Fitting an antibody to a helical surface of HigA

How can an antibody grip a surface where charged and greasy side chains lie close together? It has to cover the hydrocarbon while finding partners for any polar groups it takes out of water. That was the problem posed by this site on a bacterial HigA family addiction module antidote protein. All the structures and binding changes that follow came from computer prediction, and none was measured in the lab.

The target sequence was: MDDPITPGEVLLEEYLKPMGVSQNAMARAIGVAPGVINEIVCDRRSITLVLSIRFGAFFGQSDDFWHGLQVECDFRKLAREKKRLTDSIRPASTLGRIKDTS

The starting antibody Fv was: VH: EVQLVESGGGLVQPGGSLKLSCAASGFTFNNYLMHWVRQASGKGLEWVGRINNKLEDYATAYAASMRGRLTISRDDSKNTAFLQMNSLKSDDTAMYYCVIRGPASTQQWGQGTLVTVSS VL: DIVMTQSPLSLSVTPGEPASISCRSSQSLRRSGRINHLEWYLQKPGQSPQPLIYLASRRFSGVPDRFSGSGSGTDFTLKIIRVEAEDAGTYYCMQSLELPYTFGQGTRLEIK

Modelled complex:
């Protein structure tokens, strides 16, 4: 029964703490409002494309590294709901069995 | 790859002073937290102190037993950290290691430099 | 300060057999969430300590799969699945929850 590791946990535990950088210092360094980093660390805010670019510049990583972590986390959180979301959706490959009015 | 080389150890008399250096290479030094850890002969490890990076205004922290006798500093342009030790006592005799911690949980130890405090 | 206590203090193991080292902290190493701030190190004779495990269970880069960490709160274990001759040395746990960081007293692993 282990929850998935969030991007915020990765940010805090594998980056900020080892580097000795406070959340407020990071926010100032990347030009975001106070509290934005804390909200990400606490899993209350998602890492957007813009934030991912800023994080990449700050840590010396690719623009999409952090957004990729966020996307994977979002899919893991939706794993139970996937069946409900897709039960009524038929693959396009069944189009030959569907009468089309086009 | 990251490399750390300590220097400046040696023999000093009680009450004397010594300045250790830790030269780092293979990374952007200013993103890293620098620690000092010591080990007396045949004994365990003891954290001595640390210095933060520029974003935290190079804030330092020291073990209580060392407070007032140590100053940790760094020069990011030279990728070097320093440990100034004053009022040395015989029980400060130890191998002194520098340790970096940085992004993606990177951590590296130097080879150590020996400080001997003896009359 | 958080006191770290290791057991056993010495261990002798036949090559290829497993080894297990325990570490206990005087207070929980879990602050918020589920992250335990516990690290493991190996110091081979004549060498500086080398990091093995961080956050109780994650291997540092380059550490062989035979090393694993587990535990939570105040009780932690380092396991070596199949001990090799190069694993000889002294193992230390360390808490990284709060300053000053503190180490266990060490466990010497000898290979028979």
């Amino acid at each position: 029964m282990d929850d998935p590791i969030t991007p915020g946990e990765v940010l805090l535990e594998e980056y900020l703490k080892p580097m000795g950088v406070s959340q407020n210092a990071m926010a100032r360094a990347i030009g975001v409002a106070p509290g934005v980093i804390n909200e990400i660390v606490c899993d209350r805010r998602s890492i957007t494309l813009v934030l991912s670019i800023r994080f990449g510049a700050f840590f010396g990583q690719s623009d999409d590294f952090w957004h990729g972590l966020q996307v994977e986390c979002d899919f893991r959180k939706l794993a139970r709901e996937k069946k409900r979301l897709t039960d009524s959706i038929r693959p396009a490959s069944t189009l030959g069995r569907i009468k089309d009015t086009s | 790859e990251v490399q750390l080389v300590e220097s400046g150890g040696g023999l000093v008399q009680p009450g004397g002073s010594l300045k250790l250096s830790c030269a780092a290479s293979g990374f952007t030094f200013n993103n890293y937290l620098m620690h000092w850890v010591r080990q007396a002969s045949g004994k365990g490890l003891e954290w001595v102190g640390r210095i933060n990076n520029k974003l935290e205004d190079y804030a330092t922290a020291y073990a209580a037993s060392m407070r007032g006798r140590l100053t940790i500093s760094r020069d990011d342009s030279k990728n070097t950290a320093f440990l100034q030790m004053n009022s040395l006592k015989s029980d400060d005799t130890a191998m002194y290691y520098c340790v970096i911690r940085g992004p993606a949980s990177t951590q590296q130890w130097g080879q150590g430099t020996l400080v001997t405090v003896s009359s | 300060d958080i006191v770290m206590t290791q057991s056993p203090l010495s261990l002798s193991v036949t090559p290829g057999e497993p080894a297990s080292i325990s570490c206990r902290s005087s207070q929980s190493l879990r602050r918020s969430g589920r992250i335990n701030h516990l690290e493991w190190y190996l110091q081979k004779p004549g060498q500086s300590p080398q990091p093995l495990i961080y956050l109780a269970s994650r291997r540092f880069s380059g550490v062989p799969d035979r090393f694993s960490g587990s535990g939570s709160g105040t009780d932690f274990t380092l396991k070596i699945i199949r001990v090799e001759a190069e694993d000889a040395g002294t193992y230390y746990c360390m808490q990284s929850l709060e300053l000053p960081y503190t180490f266990g007293q060490g466990t010497r692993l000898e290979i028979k």

Residues are numbered sequentially along each chain. Antibody residues carry the label VH or VL, and unlabelled ones belong to the target. At the start, VH covered the stretch from Pro18 to Ser22, VL faced Glu13 and Lys17, and both reached Glu14. A script chose the mutations, and each mutant was compared with the running best.

We began with VH Pro103Gly, in CDR-H3, where the proline lay against Tyr15 and Met19. The mutant came out far behind in the prediction, with no dependable placement on the target. Glycine removes both a hydrocarbon ring and a backbone restraint, which this version of the loop may have needed.

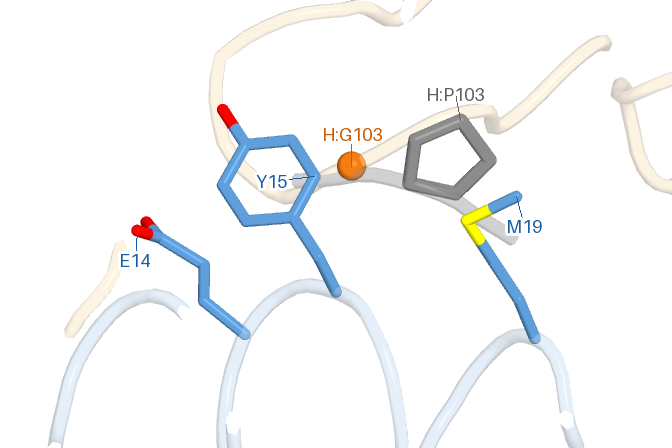
VH Pro103Gly near Glu14, Tyr15 and Met19, with the old side chain in gray, the new in orange and target residues in blue. Each close-up shows one of several predicted models, with close polar atoms joined by dashes; a bond that most other predictions lack is treated as absent in the text.

VH Leu33Asn changed a CDR-H1 leucine that covered Pro18, Met19 and Gly20. The predicted loss was large, and the complex became uncertain. Asparagine is similar in size, but its polar amide was probably a poor match for this greasy patch.

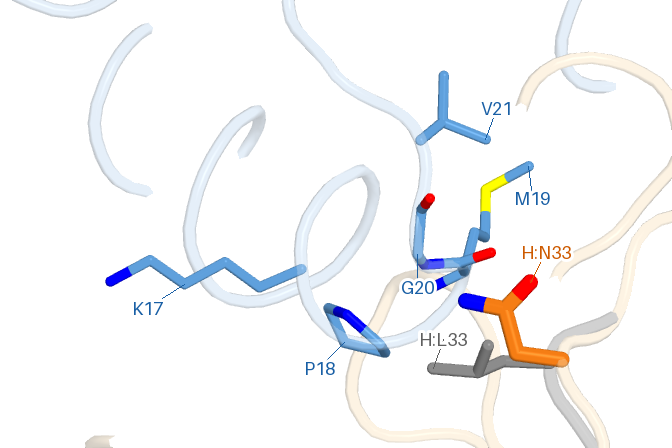
VH Leu33Asn, laid onto the earlier pose, near Pro18, Met19 and Gly20.

VH Ser105Gly altered a CDR-H3 residue whose backbone hydrogen-bonded to that of Glu14. It was predicted to bind far worse, and no clear arrangement emerged. Glycine can make the same bond, so the contacts offered no explanation, though added flexibility is a possibility.

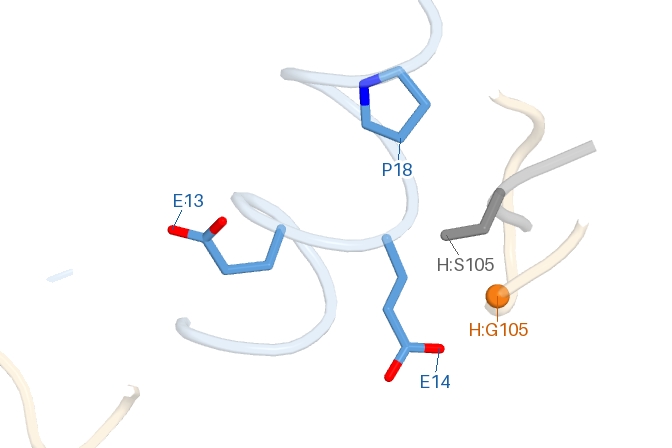
VH Ser105Gly near Glu13, Glu14 and Pro18.

Next came VH Glu56Ala/VH Ser105Tyr/VL Arg34Tyr. The glutamate, in CDR-H2, had touched Val21 and hydrogen-bonded to Ser22, the serine had bonded to Glu14, and the arginine, in CDR-L1, had rested against Asp3. Together these were predicted to weaken binding greatly, leaving no reliable complex. Alanine cannot replace the glutamate's hydrogen bonds, but any of the mutations could have been responsible.

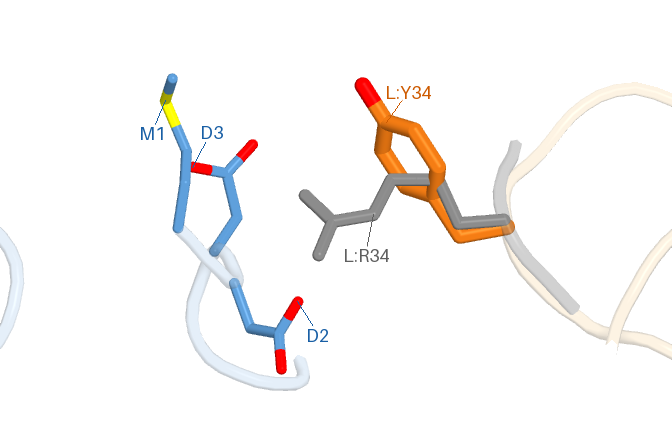
VL Arg34Tyr, laid onto the earlier pose, near Met1, Asp2 and Asp3.

VH Tyr32Phe removed the hydroxyl from a CDR-H1 ring that only grazed Met19. The prediction was about level, and the starting design stayed. Phenylalanine grazed Met19 too, while VL Ile35 picked up contact with Glu9. The hydroxyl apparently contributed little.

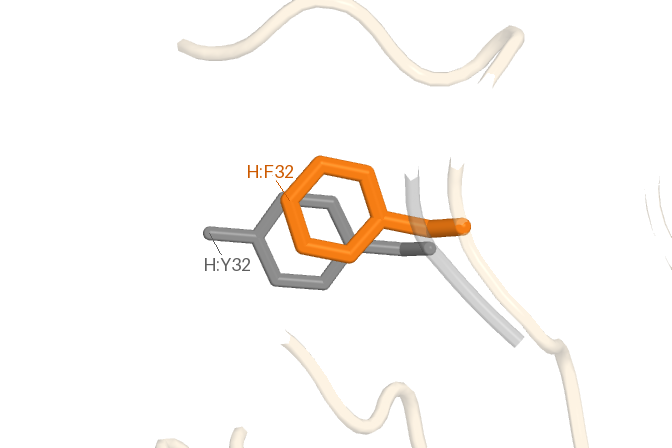
VH Tyr32Phe, with no target residue close enough to be drawn.

In VH Leu55Val/VH Gly102His/VL Leu55Glu, the VH leucine had sat against Val21 and Phe58, the glycine had skimmed Glu14, Pro18 and Met19, and the VL leucine had brushed Glu13. This mutant fell far behind in the prediction and could not be placed with confidence. Shorter hydrophobic reach, crowding in CDR-H3 and an acid beside Glu13 were all plausible causes.

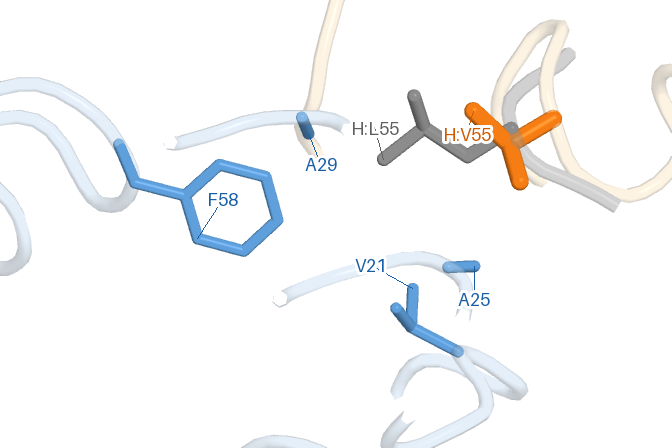
VH Leu55Val near Val21, Ala25, Ala29 and Phe58.

VL Leu55Arg changed that CDR-L2 leucine beside Glu13 on its own. The result was a large predicted loss, with the binding arrangement unresolved. A nearby acid was evidently not enough to make arginine welcome. Leucine's shape may have mattered more than its slight contact suggested.

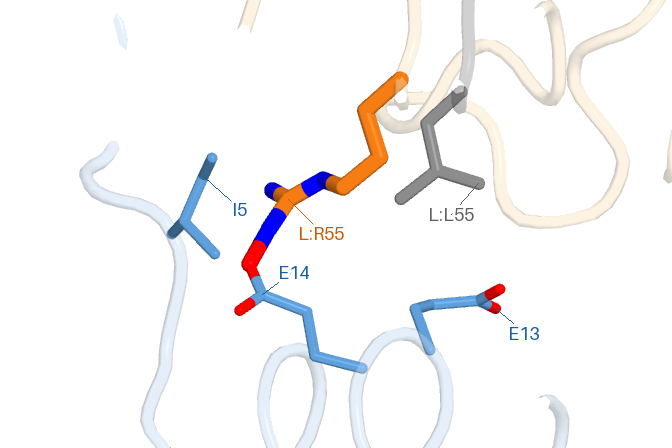
VL Leu55Arg near Ile5, Glu13 and Glu14.

VH Phe29Ser/VH Gly102Asp/VH Pro103Gly combined a phenylalanine that had no lasting target contact with the glycine and proline near Glu14, Tyr15 and Met19. Binding was predicted to be far worse, and no trustworthy complex formed. Aspartate might have repelled Glu14, but the proline mutation alone had already produced a large loss.

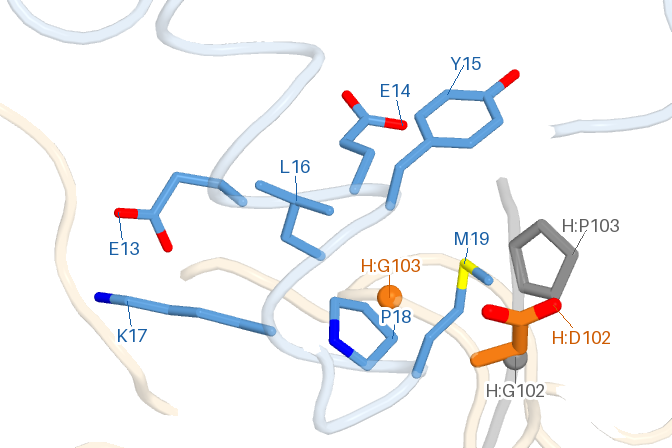
VH Gly102Asp/VH Pro103Gly, laid onto the earlier pose, near Glu14, Tyr15, Pro18 and Met19.

VH Leu33Asn/VH Gly102Ala/VL Leu55Ile revisited the leucine over Pro18 to Gly20, along with the light contacts of the glycine and the VL leucine. It too came out far behind in the prediction, without a settled position. The asparagine could account for that, so we learned little about its milder companions.

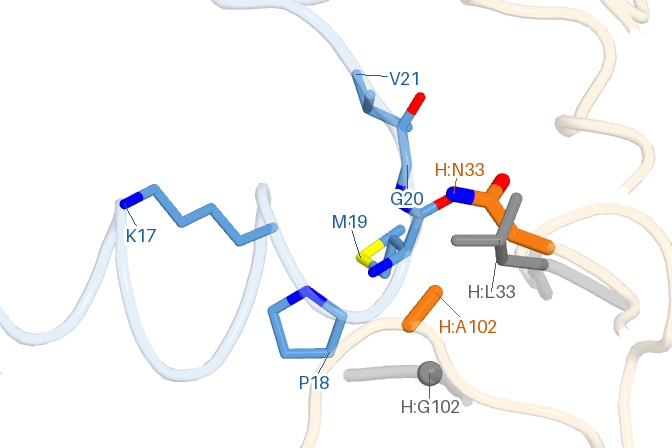
VH Leu33Asn/VH Gly102Ala, laid onto the earlier pose, near Pro18, Met19 and Gly20.

VL Gly33Lys replaced a CDR-L1 glycine that had no persistent contact with the target. It was predicted to strengthen binding and became the running best. The lysine made no lasting contact either, but VL Arg31 gained a salt bridge to Glu13, VL Arg34 a hydrogen bond to the Pro4 backbone, and VH Ser105 another to Glu14. VH Leu33 and VH Arg101 let go of Pro18, and VH Glu56 fitted less closely against Ser22. The benefit seemed indirect, perhaps from a reshaped loop or more positive charge near an acidic surface.

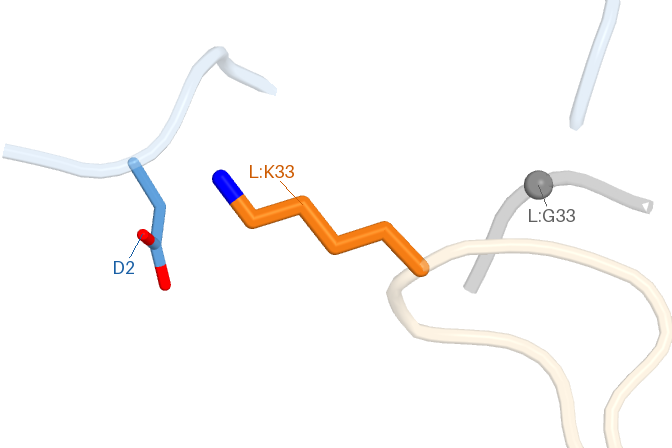
VL Gly33Lys near Asp2, with the old binder laid onto the new pose.

On that background came VH Asn31Gly/VH Gly102Lys/VH Ser105Ala. The asparagine had lain against Met19, the glycine had skirted Glu14, Pro18 and Met19, and the serine had hydrogen-bonded to Glu14. The predicted loss was large. All the new residues made only glancing contact, the bonds from VH position 105 vanished, and VH Ala104 left Tyr15. VL Arg34 also lost its hold on Pro4 and Ile5. New contacts from VH Arg101 to Pro18 and VL Leu55 to Glu13 apparently could not make up for a displaced CDR-H3.

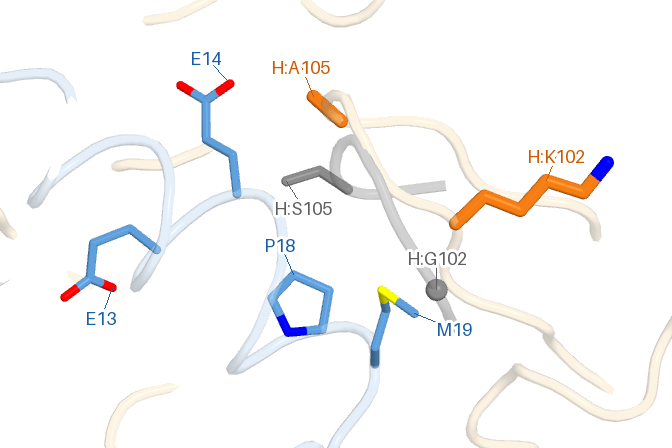
VH Gly102Lys/VH Ser105Ala near Glu13, Glu14, Pro18 and Met19.

In VH Asn53Gln/VH Ala104Gly/VL His37Tyr, the asparagine had hydrogen-bonded to the Met19 backbone, the alanine had touched Tyr15 and bonded backbone to backbone with Glu14, and the histidine had bonded to Glu13. This mutant came out ahead in the prediction and took over as the running best. Glutamine and glycine kept those hydrogen bonds, although the Tyr15 contact went. Tyrosine lay against Glu13 and Lys17 and hydrogen-bonded to both. VH Leu55 gained Ala25 and Ala29, while VH contacts with Met19 and Gly20 thinned. A ring with a hydroxyl suits long charged side chains, but its share of the gain was not isolated.

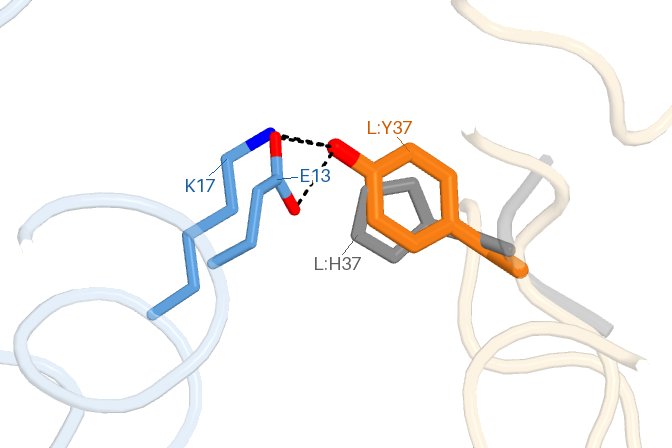
VL His37Tyr near Glu13 and Lys17.

VH Asn31Glu/VH Pro103Trp/VL Arg58His changed an asparagine now just brushing Met19, the proline against Tyr15 and Met19, and a CDR-L2 arginine salt-bridged to Glu9 and Glu14. It was predicted to weaken binding sharply. Glutamate and tryptophan kept their predecessors' contacts, but histidine, shorter and mostly uncharged, made neither salt bridge. VH Ser105 lost its backbone bond to Glu14, and VH Leu55 left Ala29 and Phe58, despite small additions at Pro18 and Gly20. Lost charge pairing and the tryptophan's bulk could both have contributed.

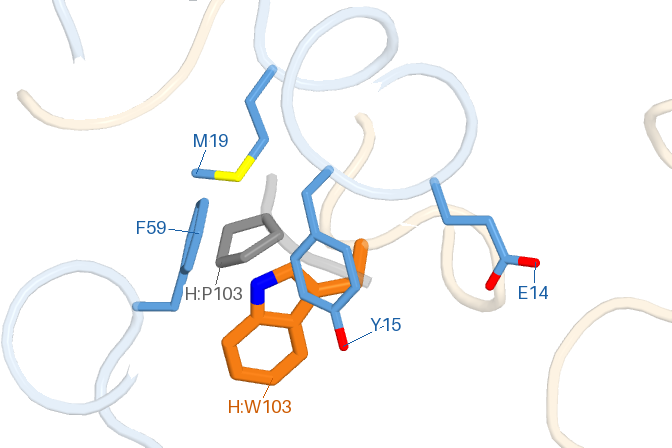
VH Pro103Trp near Glu14, Tyr15, Met19 and Phe59.

VH Thr106Val altered a CDR-H3 residue with no regular partner on the target. Predicted binding was essentially unchanged, and the mutation was not kept. Valine, similar in shape, also stayed clear of the target. Added contacts from VH Asn52 to Gly20 and VH Gln53 to Val21 brought no evident benefit.

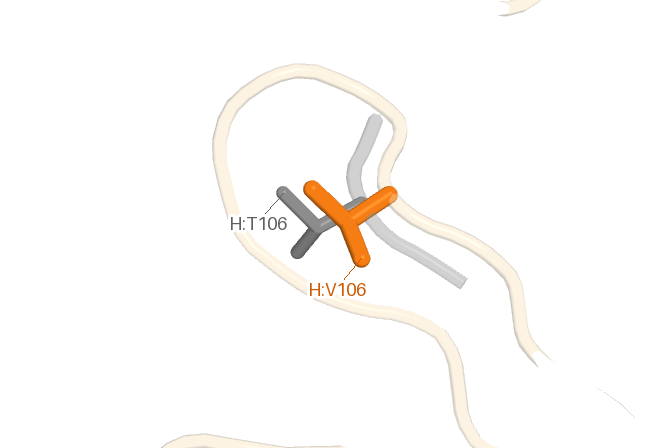
VH Thr106Val, with no target residue near enough to show.

With VH Lys54Glu/VH Pro103Gly/VH Ser105Arg, the lysine had made no sustained contact, the proline had met Tyr15 and Met19, and the serine had hydrogen-bonded to Glu14. The outcome was a predicted gain, and all three mutations were carried forward. The glutamate stayed off the target, and the glycine only skimmed it. Arginine preserved the backbone bond to Glu14, added a hydrogen bond to the Glu13 backbone, and stretched along Glu14 and Pro18. So a proline mutation that had been costly alone was tolerated here, perhaps because arginine anchored the loop, although the background had changed too.

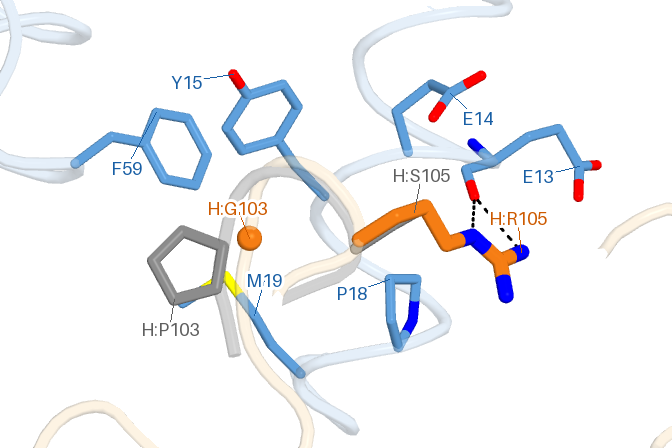
VH Pro103Gly/VH Ser105Arg near Glu13, Glu14, Tyr15, Pro18 and Met19.

VH Phe29Leu/VH Asn30Ser/VL Ser32Asn changed CDR-H1 and CDR-L1 residues that did not consistently reach the target. The prediction held about even, and the running best stood. The replacements found no stable partners either, which probably explains the indifference.

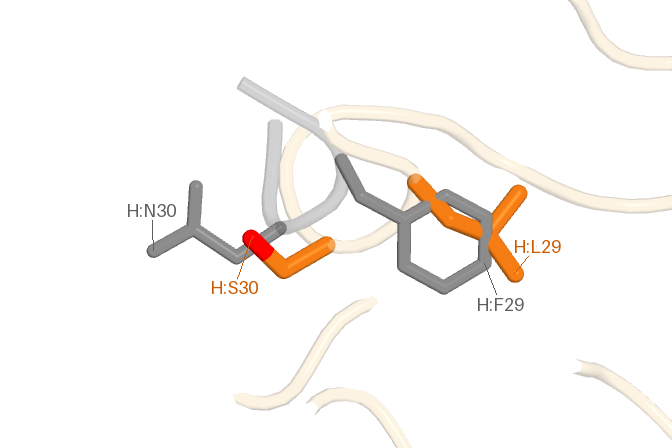
VH Phe29Leu/VH Asn30Ser, with no target residue within drawing distance.

The best design overall therefore carried VH Asn53Gln/Lys54Glu/Pro103Gly/Ala104Gly/Ser105Arg and VL Gly33Lys/His37Tyr. It was predicted to bind far better than the start, with a confidently modelled interface.

Its sequence was: VH: EVQLVESGGGLVQPGGSLKLSCAASGFTFNNYLMHWVRQASGKGLEWVGRINQELEDYATAYAASMRGRLTISRDDSKNTAFLQMNSLKSDDTAMYYCVIRGGGRTQQWGQGTLVTVSS VL: DIVMTQSPLSLSVTPGEPASISCRSSQSLRRSKRINYLEWYLQKPGQSPQPLIYLASRRFSGVPDRFSGSGSGTDFTLKIIRVEAEDAGTYYCMQSLELPYTFGQGTRLEIK

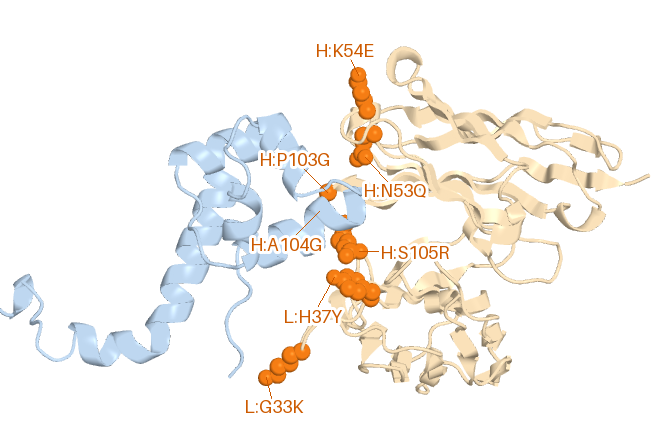
The whole final complex, with the target in pale blue, the binder in pale orange and side chains that differ from the start as orange spheres.

So what did this target want? On its greasy side, the predictions favored leucines, at VH 33 against Met19 and at VH 55 against Val21, Ala25, Ala29 and Phe58. Beside them, the favored design used VH Asn52, VH Gln53 and VH Glu56 to hydrogen-bond with the backbone of Gly20, Met19 and Ser22, respectively.

On the acidic side, the predictions favored long basic side chains and tyrosines. VL Arg58 paired with Glu9 and Glu14, VL Arg34 with Glu9, VL Tyr54 with Glu14, and VL Tyr37 with Glu13 and Lys17. VH Gly104 and VH Arg105 held the Glu14 backbone, and VL Lys33 seemed to help indirectly. Positive charge still needed careful placement, as VL Arg31 ended up near the like-charged Lys17.

The predictions argued against asparagine at VH 33, arginine at VL 55, and lone glycine mutations at VH 103 or VH 105 in the starting loop. Replacing VH Gly102 or VL Arg58 also looked risky, though each was only tried alongside other mutations.